# Side-chain swaps in a minibinder against a BON domain-containing protein

Target sequence: MTVRADGAILLEGECPVEDSEALVQALQDSPGRVIDWTGATRLHTSVVQVVLLAERQVIGPCGDPFVARWIEPSMVAASVVEG

Starting binder sequence: SEELKKFIEEIINFAKFTKYNLKRFKEKGGSGEDGESIISKLKKYSMSEDMKQWVKNDIKKNKKLLKKDLGLSDEEIEKLEKALLEEIEKIMNN

Co-folded model of the target and the binder:
């Protein structure tokens, strides 16, 4: 997971369970910034849960194939796909 | 099928990690607005009734994929839902 001070909160590559705490911290530190998970390759379920519960705007499509197929289309707050 | 097994596992893991995340975040999100919102929702979904409702909604949202991609009938989806809700009850009350 990568957080840019002047951009989106980036979920890139493999985001293991430890990133869920870091993501919550980043959301608190970065009000109004969106989450971009287009660069993710594998997201742990705990990280996905934080994304879903945060209800921030999310830039997709998610790079994790399972998330993109099964989770992202059903998200109530899902963003329009812009890569 | 492997895709069905993974779908089932991820729903079960979602329930398991609700309690895990609540334990991890309980003291950290107290003052931030987004952190308080996430913790409040984790507390909600630590309750078995709210988690079961989330599962019912998730199956409903994915019903088209379950039927077309995995070949499940309406009856098979109902049996899947019941089995998942029973397993969620065990997880949430443990």
């Amino acid at each position: 997971m990568t957080v840019r001070a002047d951009g989106a909160i980036l979920l890139e590559g493999e985001c293991p369970v430890e990133d869920s705490e870091a993501l919550v911290q980043a959301l608190q530190d970065s009000p109004g910034r969106v989450i971009d998970w287009t660069g993710a390759t594998r997201l742990h379920t705990s990280v996905v849960q934080v994304v879903l519960l945060a209800e921030r705007q999310v830039i997709g499509p998610c790079g994790d194939p399972f998330v993109a197929r099964w989770i992202e289309p059903s998200m109530v707050a899902a963003s329009v796909v812009e890569g | 099928s492997e895709e069905l097994k993974k779908f089932i596992e991820e729903i079960i893991n979602f329930a398991k990690f609700t309690k895990y995340n609540l334990k991890r975040f309980k003291e950290k999100g107290g003052s931030g607005e987004d952190g308080e919102s996430i913790i409040s929702k984790l507390k909600k979904y630590s309750m078995s009734e709210d988690m079961k409702q989330w599962v019912k909604n998730d199956i409903k949202k994915n019903k088209k994929l379950l039927k077309k991609d995995l070949g499940l009938s309406d009856e098979e989806i109902e049996k899947l839902e019941k089995a998942l809700l029973e397993e969620i009850e065990k997880i949430m009350n443990n």

The target was a BON domain-containing protein from Alphaproteobacteria, possibly a single domain of it, and the binder was a 94-residue minibinder. The site was mostly helical. Binder helix 1 ran from target F66 and W70, past T45 and Q49, to E21 and V24. Helix 2 lay against target L53 through R56, and helix 3 against target R69, W70 and S74.

Every structure and outcome here was computed, and none was confirmed by experiment. Each design was compared with the parent sequence, meaning the best one up to that point.

## Helix 2 and the surface around target L53

The first swap, I38P, replaced a helix 2 isoleucine that rested against target V24 and A54. Predicted affinity was severely compromised, and the swap was dropped. The binder could not be placed reliably on the target. Proline lacks a backbone amide hydrogen and restricts the chain, so it probably distorted the helix as well as removing a nonpolar contact.

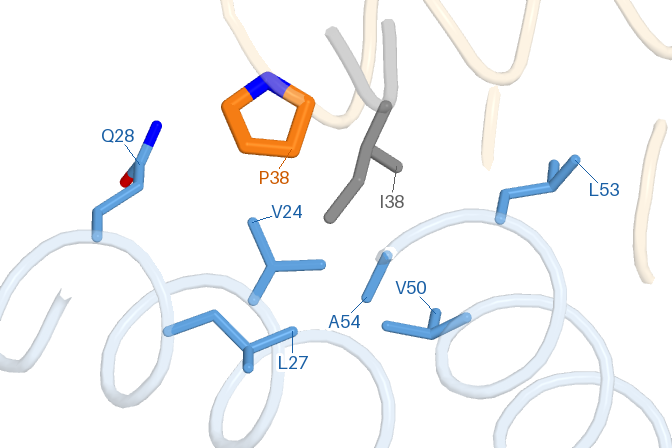
The I38P swap near target V24, V50, L53 and A54, with the old side chain in gray, the new one in orange and target residues in blue. Throughout, dashed lines are the polar contacts of just the one model drawn; only those that persist from model to model count as bonds in the text.

Y45F removed the hydroxyl from a binder tyrosine that leaned on target L53. Modelled binding dropped, so the tyrosine stayed. No trustworthy arrangement of the complex emerged, and the original contact does not explain why the hydroxyl mattered.

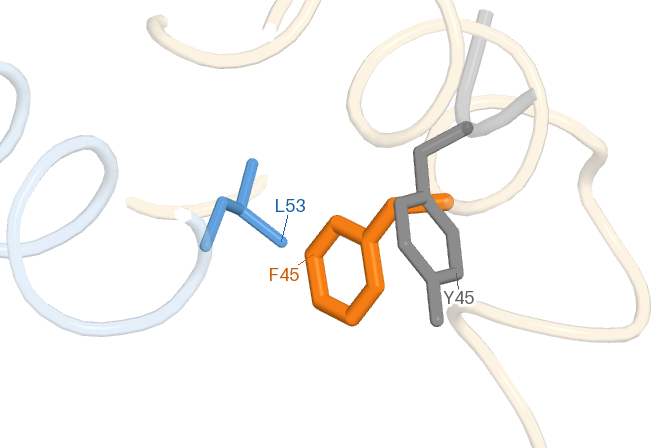
The Y45F swap beside target L53.

## The patch around target F66, W70 and I71

E10F replaced a helix 1 glutamate that hydrogen-bonded to target T45 and touched F66. The variant behaved as a greatly improved binder in the prediction and became the parent sequence. The new ring lay against target T45, V48, F66 and I71, although binder N21 lost its hydrogen bond to the backbone of target S46. This largely nonpolar pocket probably suited an aromatic ring better than a carboxylate, which is costly to remove from water.

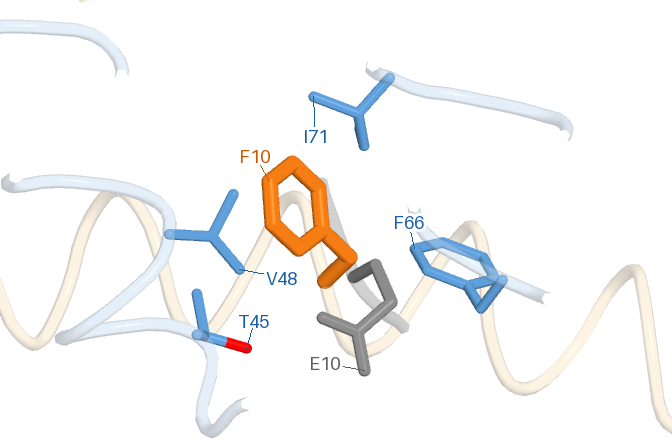
The E10F swap among target T45, V48, F66 and I71.

One helical turn away, binder F7 rested on target W70. With F7L, the binder was predicted to grip the target worse, and F7 was retained. Leucine still reached target W70 and also touched F66, so having more neighbors did not mean a better fit. A flat ring may have matched the tryptophan more closely than a branched chain did.

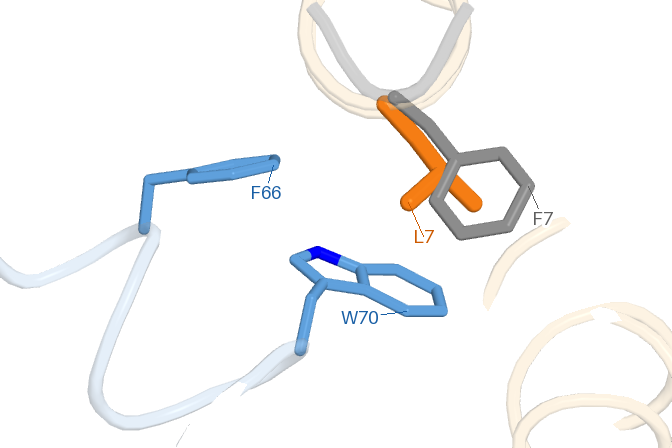
The F7L swap beside target F66 and W70.

D58F changed a helix 3 aspartate that had no consistent contact with the target. Predicted affinity improved, and the swap joined E10F in the parent sequence. The phenylalanine reached target I71, probably extending the nonpolar cover that binder F10 gave the same residue.

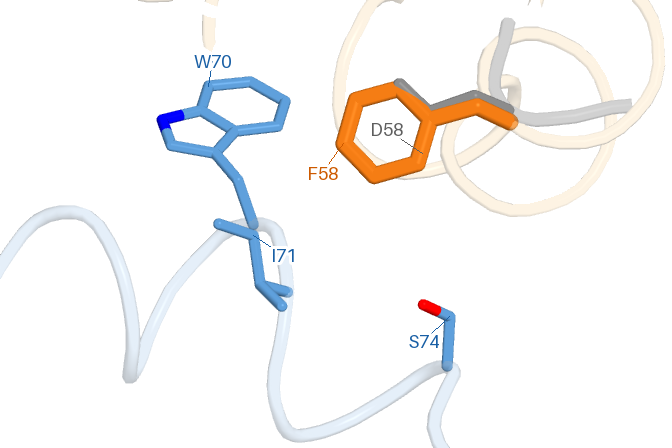
The D58F swap near target W70, I71 and S74.

Farther along helix 3, D69T replaced an aspartate that only grazed target R69 in this parent sequence. Computed binding stayed level, and the swap was not kept. Threonine made similarly faint contact, while binder E3 no longer nestled against that arginine. The charge at binder position 69 apparently contributed little.

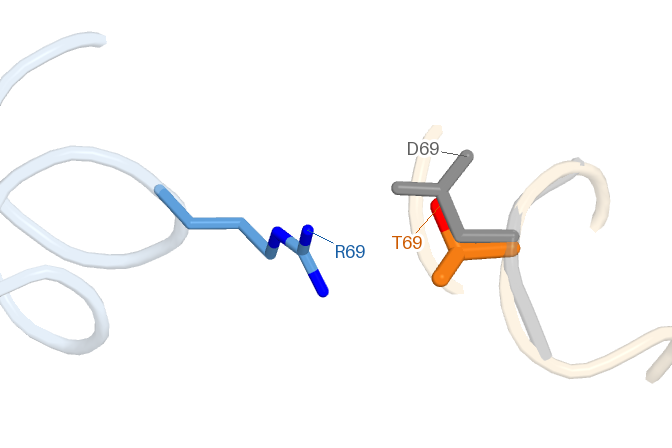
The D69T swap beside target R69.

F10R put arginine in place of the ring that contacted target T45, V48, F66 and I71. This variant was predicted to be a much poorer binder, so F10 remained. Arginine still touched target F66, formed a salt bridge with D64 and hydrogen-bonded to the L43 backbone, but it also approached the like charge of target R42. That repulsion and the loss of most of the pocket contacts probably outweighed the new polar bonds. Binder E3 also lost its bonds to target R69 and W70.

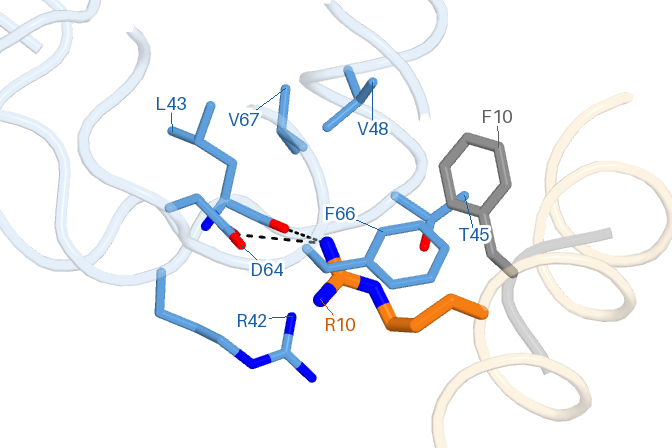
The F10R swap among target R42, L43, T45, V48, D64 and F66.

The next design combined F10L, in the same pocket, with N62V, which replaced a helix 3 asparagine that lay against target W70 and hydrogen-bonded to its backbone. With both swaps, the binder's modelled grip was far worse, and neither was kept. Leucine held on to target F66 and I71 but not T45 or V48, while valine lost the hydrogen bond and merely brushed target W70 and S74. An underfilled pocket, the missing bond or both could have been responsible.

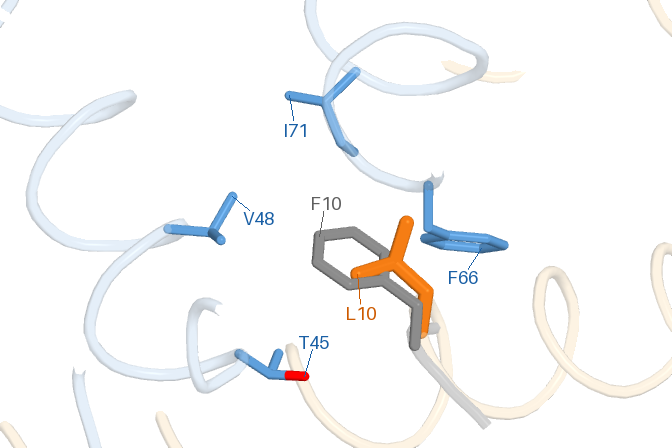
The F10L swap among target T45, V48, F66 and I71.

## The surfaces around target S46 and Q28

F17Y added a hydroxyl to a helix 1 ring that contacted target V17, H44 and S46. Predicted affinity was essentially unaltered, and the parent sequence stood. Tyrosine touched the same residues, and its hydroxyl apparently found no useful partner.

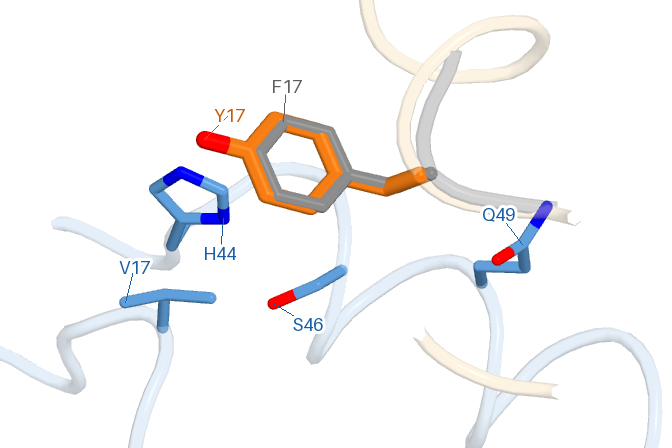
The F17Y swap near target V17, H44, S46 and Q49.

Another design removed that ring with F17S and also introduced G30L, at a loop glycine that scarcely reached target Q28. Modelled binding rose, and both swaps entered the parent sequence. Serine touched target S46 and hydrogen-bonded to its backbone, while leucine lay against target V24 and Q28. Binder N21 regained its bond to the S46 backbone, binder T18 added a backbone hydrogen bond to target Q49, and binder K28 settled against target Q25. The smaller residue may have let helix 1 sit closer, but neither swap was tested alone.

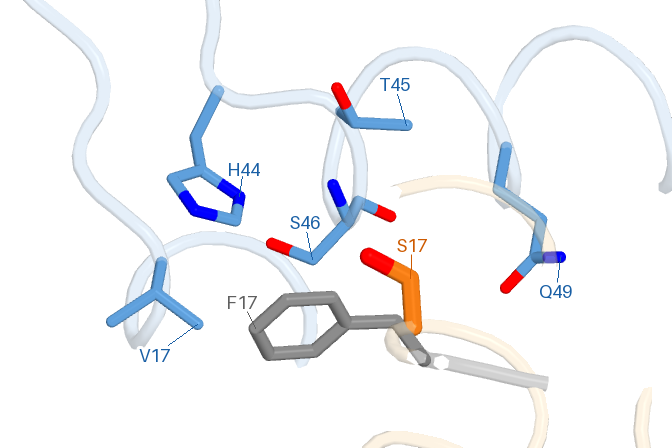
The F17S swap near target V17, H44, T45, S46 and Q49.

## The flanks at target R69 and Q25

D69L replaced the helix 3 aspartate, which now lay against target R69 and formed a salt bridge with it. The variant behaved in the prediction like the parent sequence and was set aside. Leucine touched target R69 and W70, perhaps trading an ionic contact for a nonpolar one. As with D69T, the binder did not seem to need an acid here.

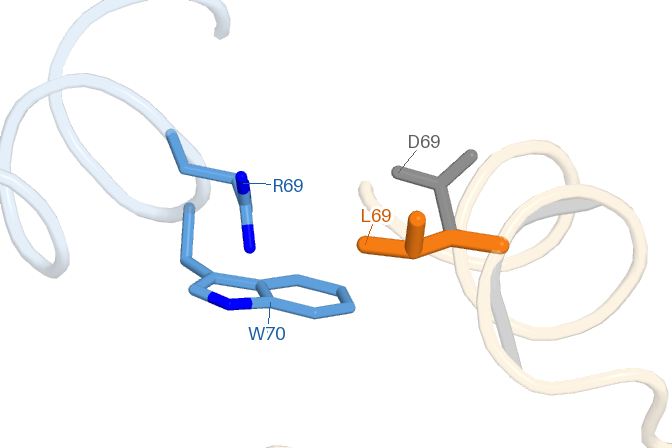
The D69L swap beside target R69 and W70.

L30T changed the loop leucine that rested on target V24 and Q28. With threonine, the binder was expected to grip about as well, and L30 stayed. Contact with both residues became marginal, and hydrogen bonds to target Q25 and Q28 were lost, but binder Y20 and K28 gained polar contacts with target E21. Either these compensated or the leucine had contributed little.

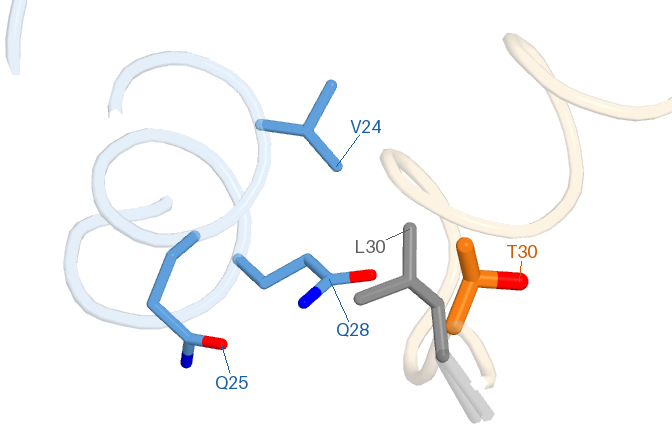
The L30T swap near target V24, Q25 and Q28.

K28R replaced a helix 1 lysine that touched and hydrogen-bonded to target Q25. Computed affinity was about the same, so lysine was retained. Arginine preserved those contacts and added a salt bridge to target E21. Such bridges often bring little net gain where water competes for the charges, which may have been the case here.

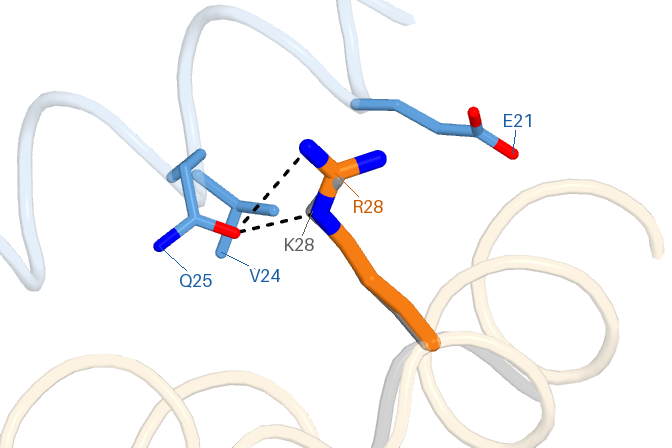
The K28R swap near target E21, V24 and Q25.

## Helices 3 and 1 against target W70 and Q49

L65M exchanged a helix 3 leucine that lay across target R69 and W70. Predicted binding held level, leaving the parent sequence unchanged. Methionine contacted the same pair, suggesting that either nonpolar shape could cover this surface.

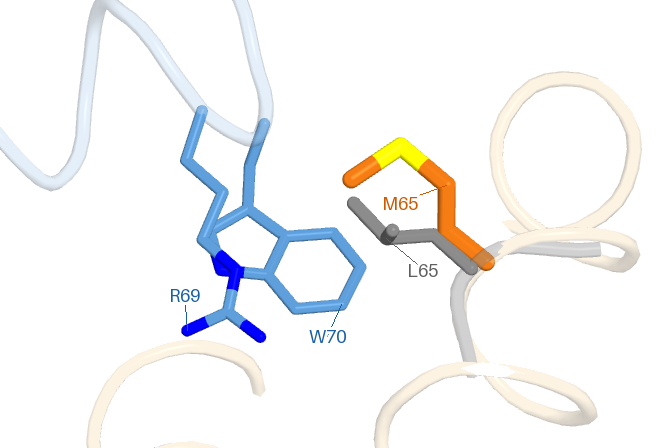
The L65M swap beside target R69 and W70.

F14M replaced a helix 1 phenylalanine that touched target T45 and Q49 and hydrogen-bonded to Q49 through its own backbone. The variant was modelled as an equivalent binder and was not carried forward. Methionine kept these contacts, while binder D34 and F58 gained contacts with target L27 and W70, respectively. A flexible nonpolar chain apparently stood in for the ring without disturbing the backbone bond.

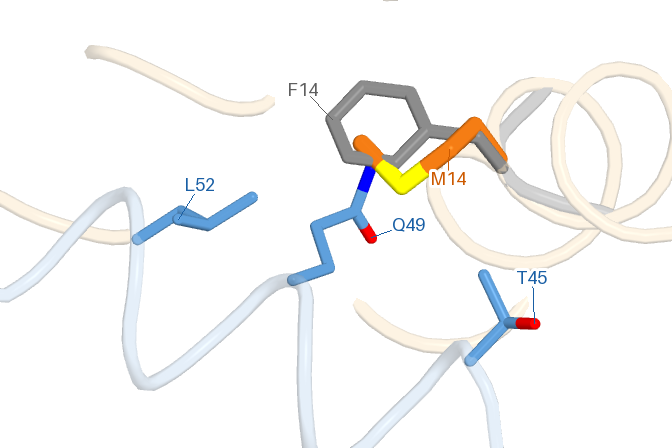
The F14M swap near target T45, Q49 and L52.

L65K put a charged residue in place of the leucine on target R69 and W70. With lysine, the predicted grip was about the same, and leucine stayed. The lysine lay against target W70 and hydrogen-bonded to the R69 backbone. Its long carbon chain probably supplied much of the contact that leucine or methionine had made.

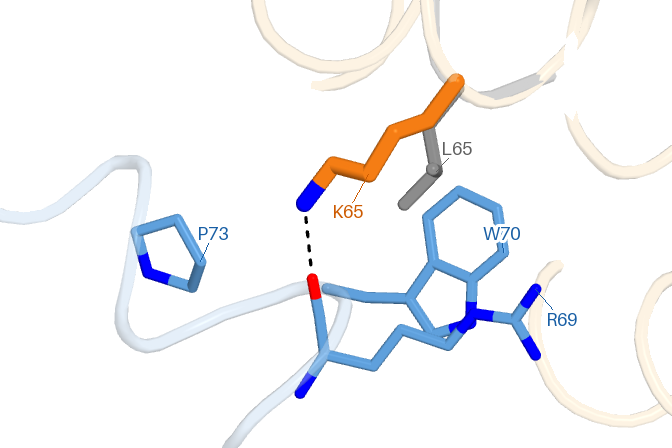
The L65K swap near target R69, W70 and P73.

## The whole interface

The best design carried E10F, F17S, G30L and D58F. It was predicted to bind far better than the starting binder, and its interface was modelled with confidence.

Final binder sequence: SEELKKFIEFIINFAKSTKYNLKRFKEKGLSGEDGESIISKLKKYSMSEDMKQWVKNFIKKNKKLLKKDLGLSDEEIEKLEKALLEEIEKIMNN

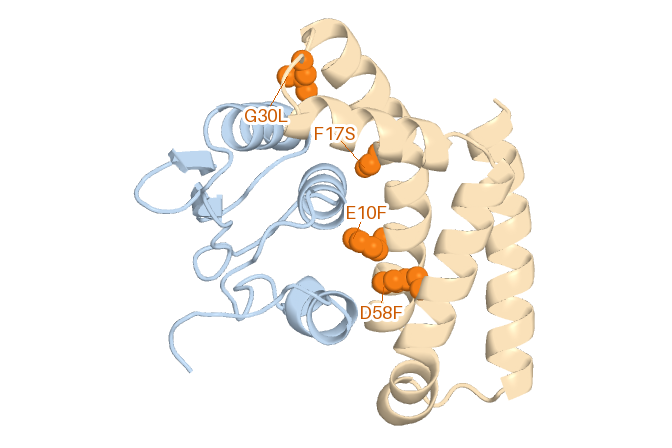
The final complex, with the target in pale blue, the binder in pale orange and the side chains that differ from the start as orange spheres.

The predictions favored aromatic cover of the target's nonpolar patch at V48, F66, W70 and I71. Phenylalanine at binder position 10 gave the clearest gain, another at 58 added to it, and phenylalanine outperformed leucine at 7. Around target S46 and Q49, the favored design made hydrogen bonds through binder S17, T18 and N21, although the benefit of S17 was seen only together with L30. On helix 2, the predictions favored retaining I38 and Y45 against target A54 and L53.

Binder positions 14, 28, 30, 65 and 69 tolerated the single swaps tried, and added polar bonds there brought no clear predicted gain. The predictions disfavored proline at binder position 38, loss of the hydroxyl at 45, either charge at 10, and leucine at 10 combined with valine at 62.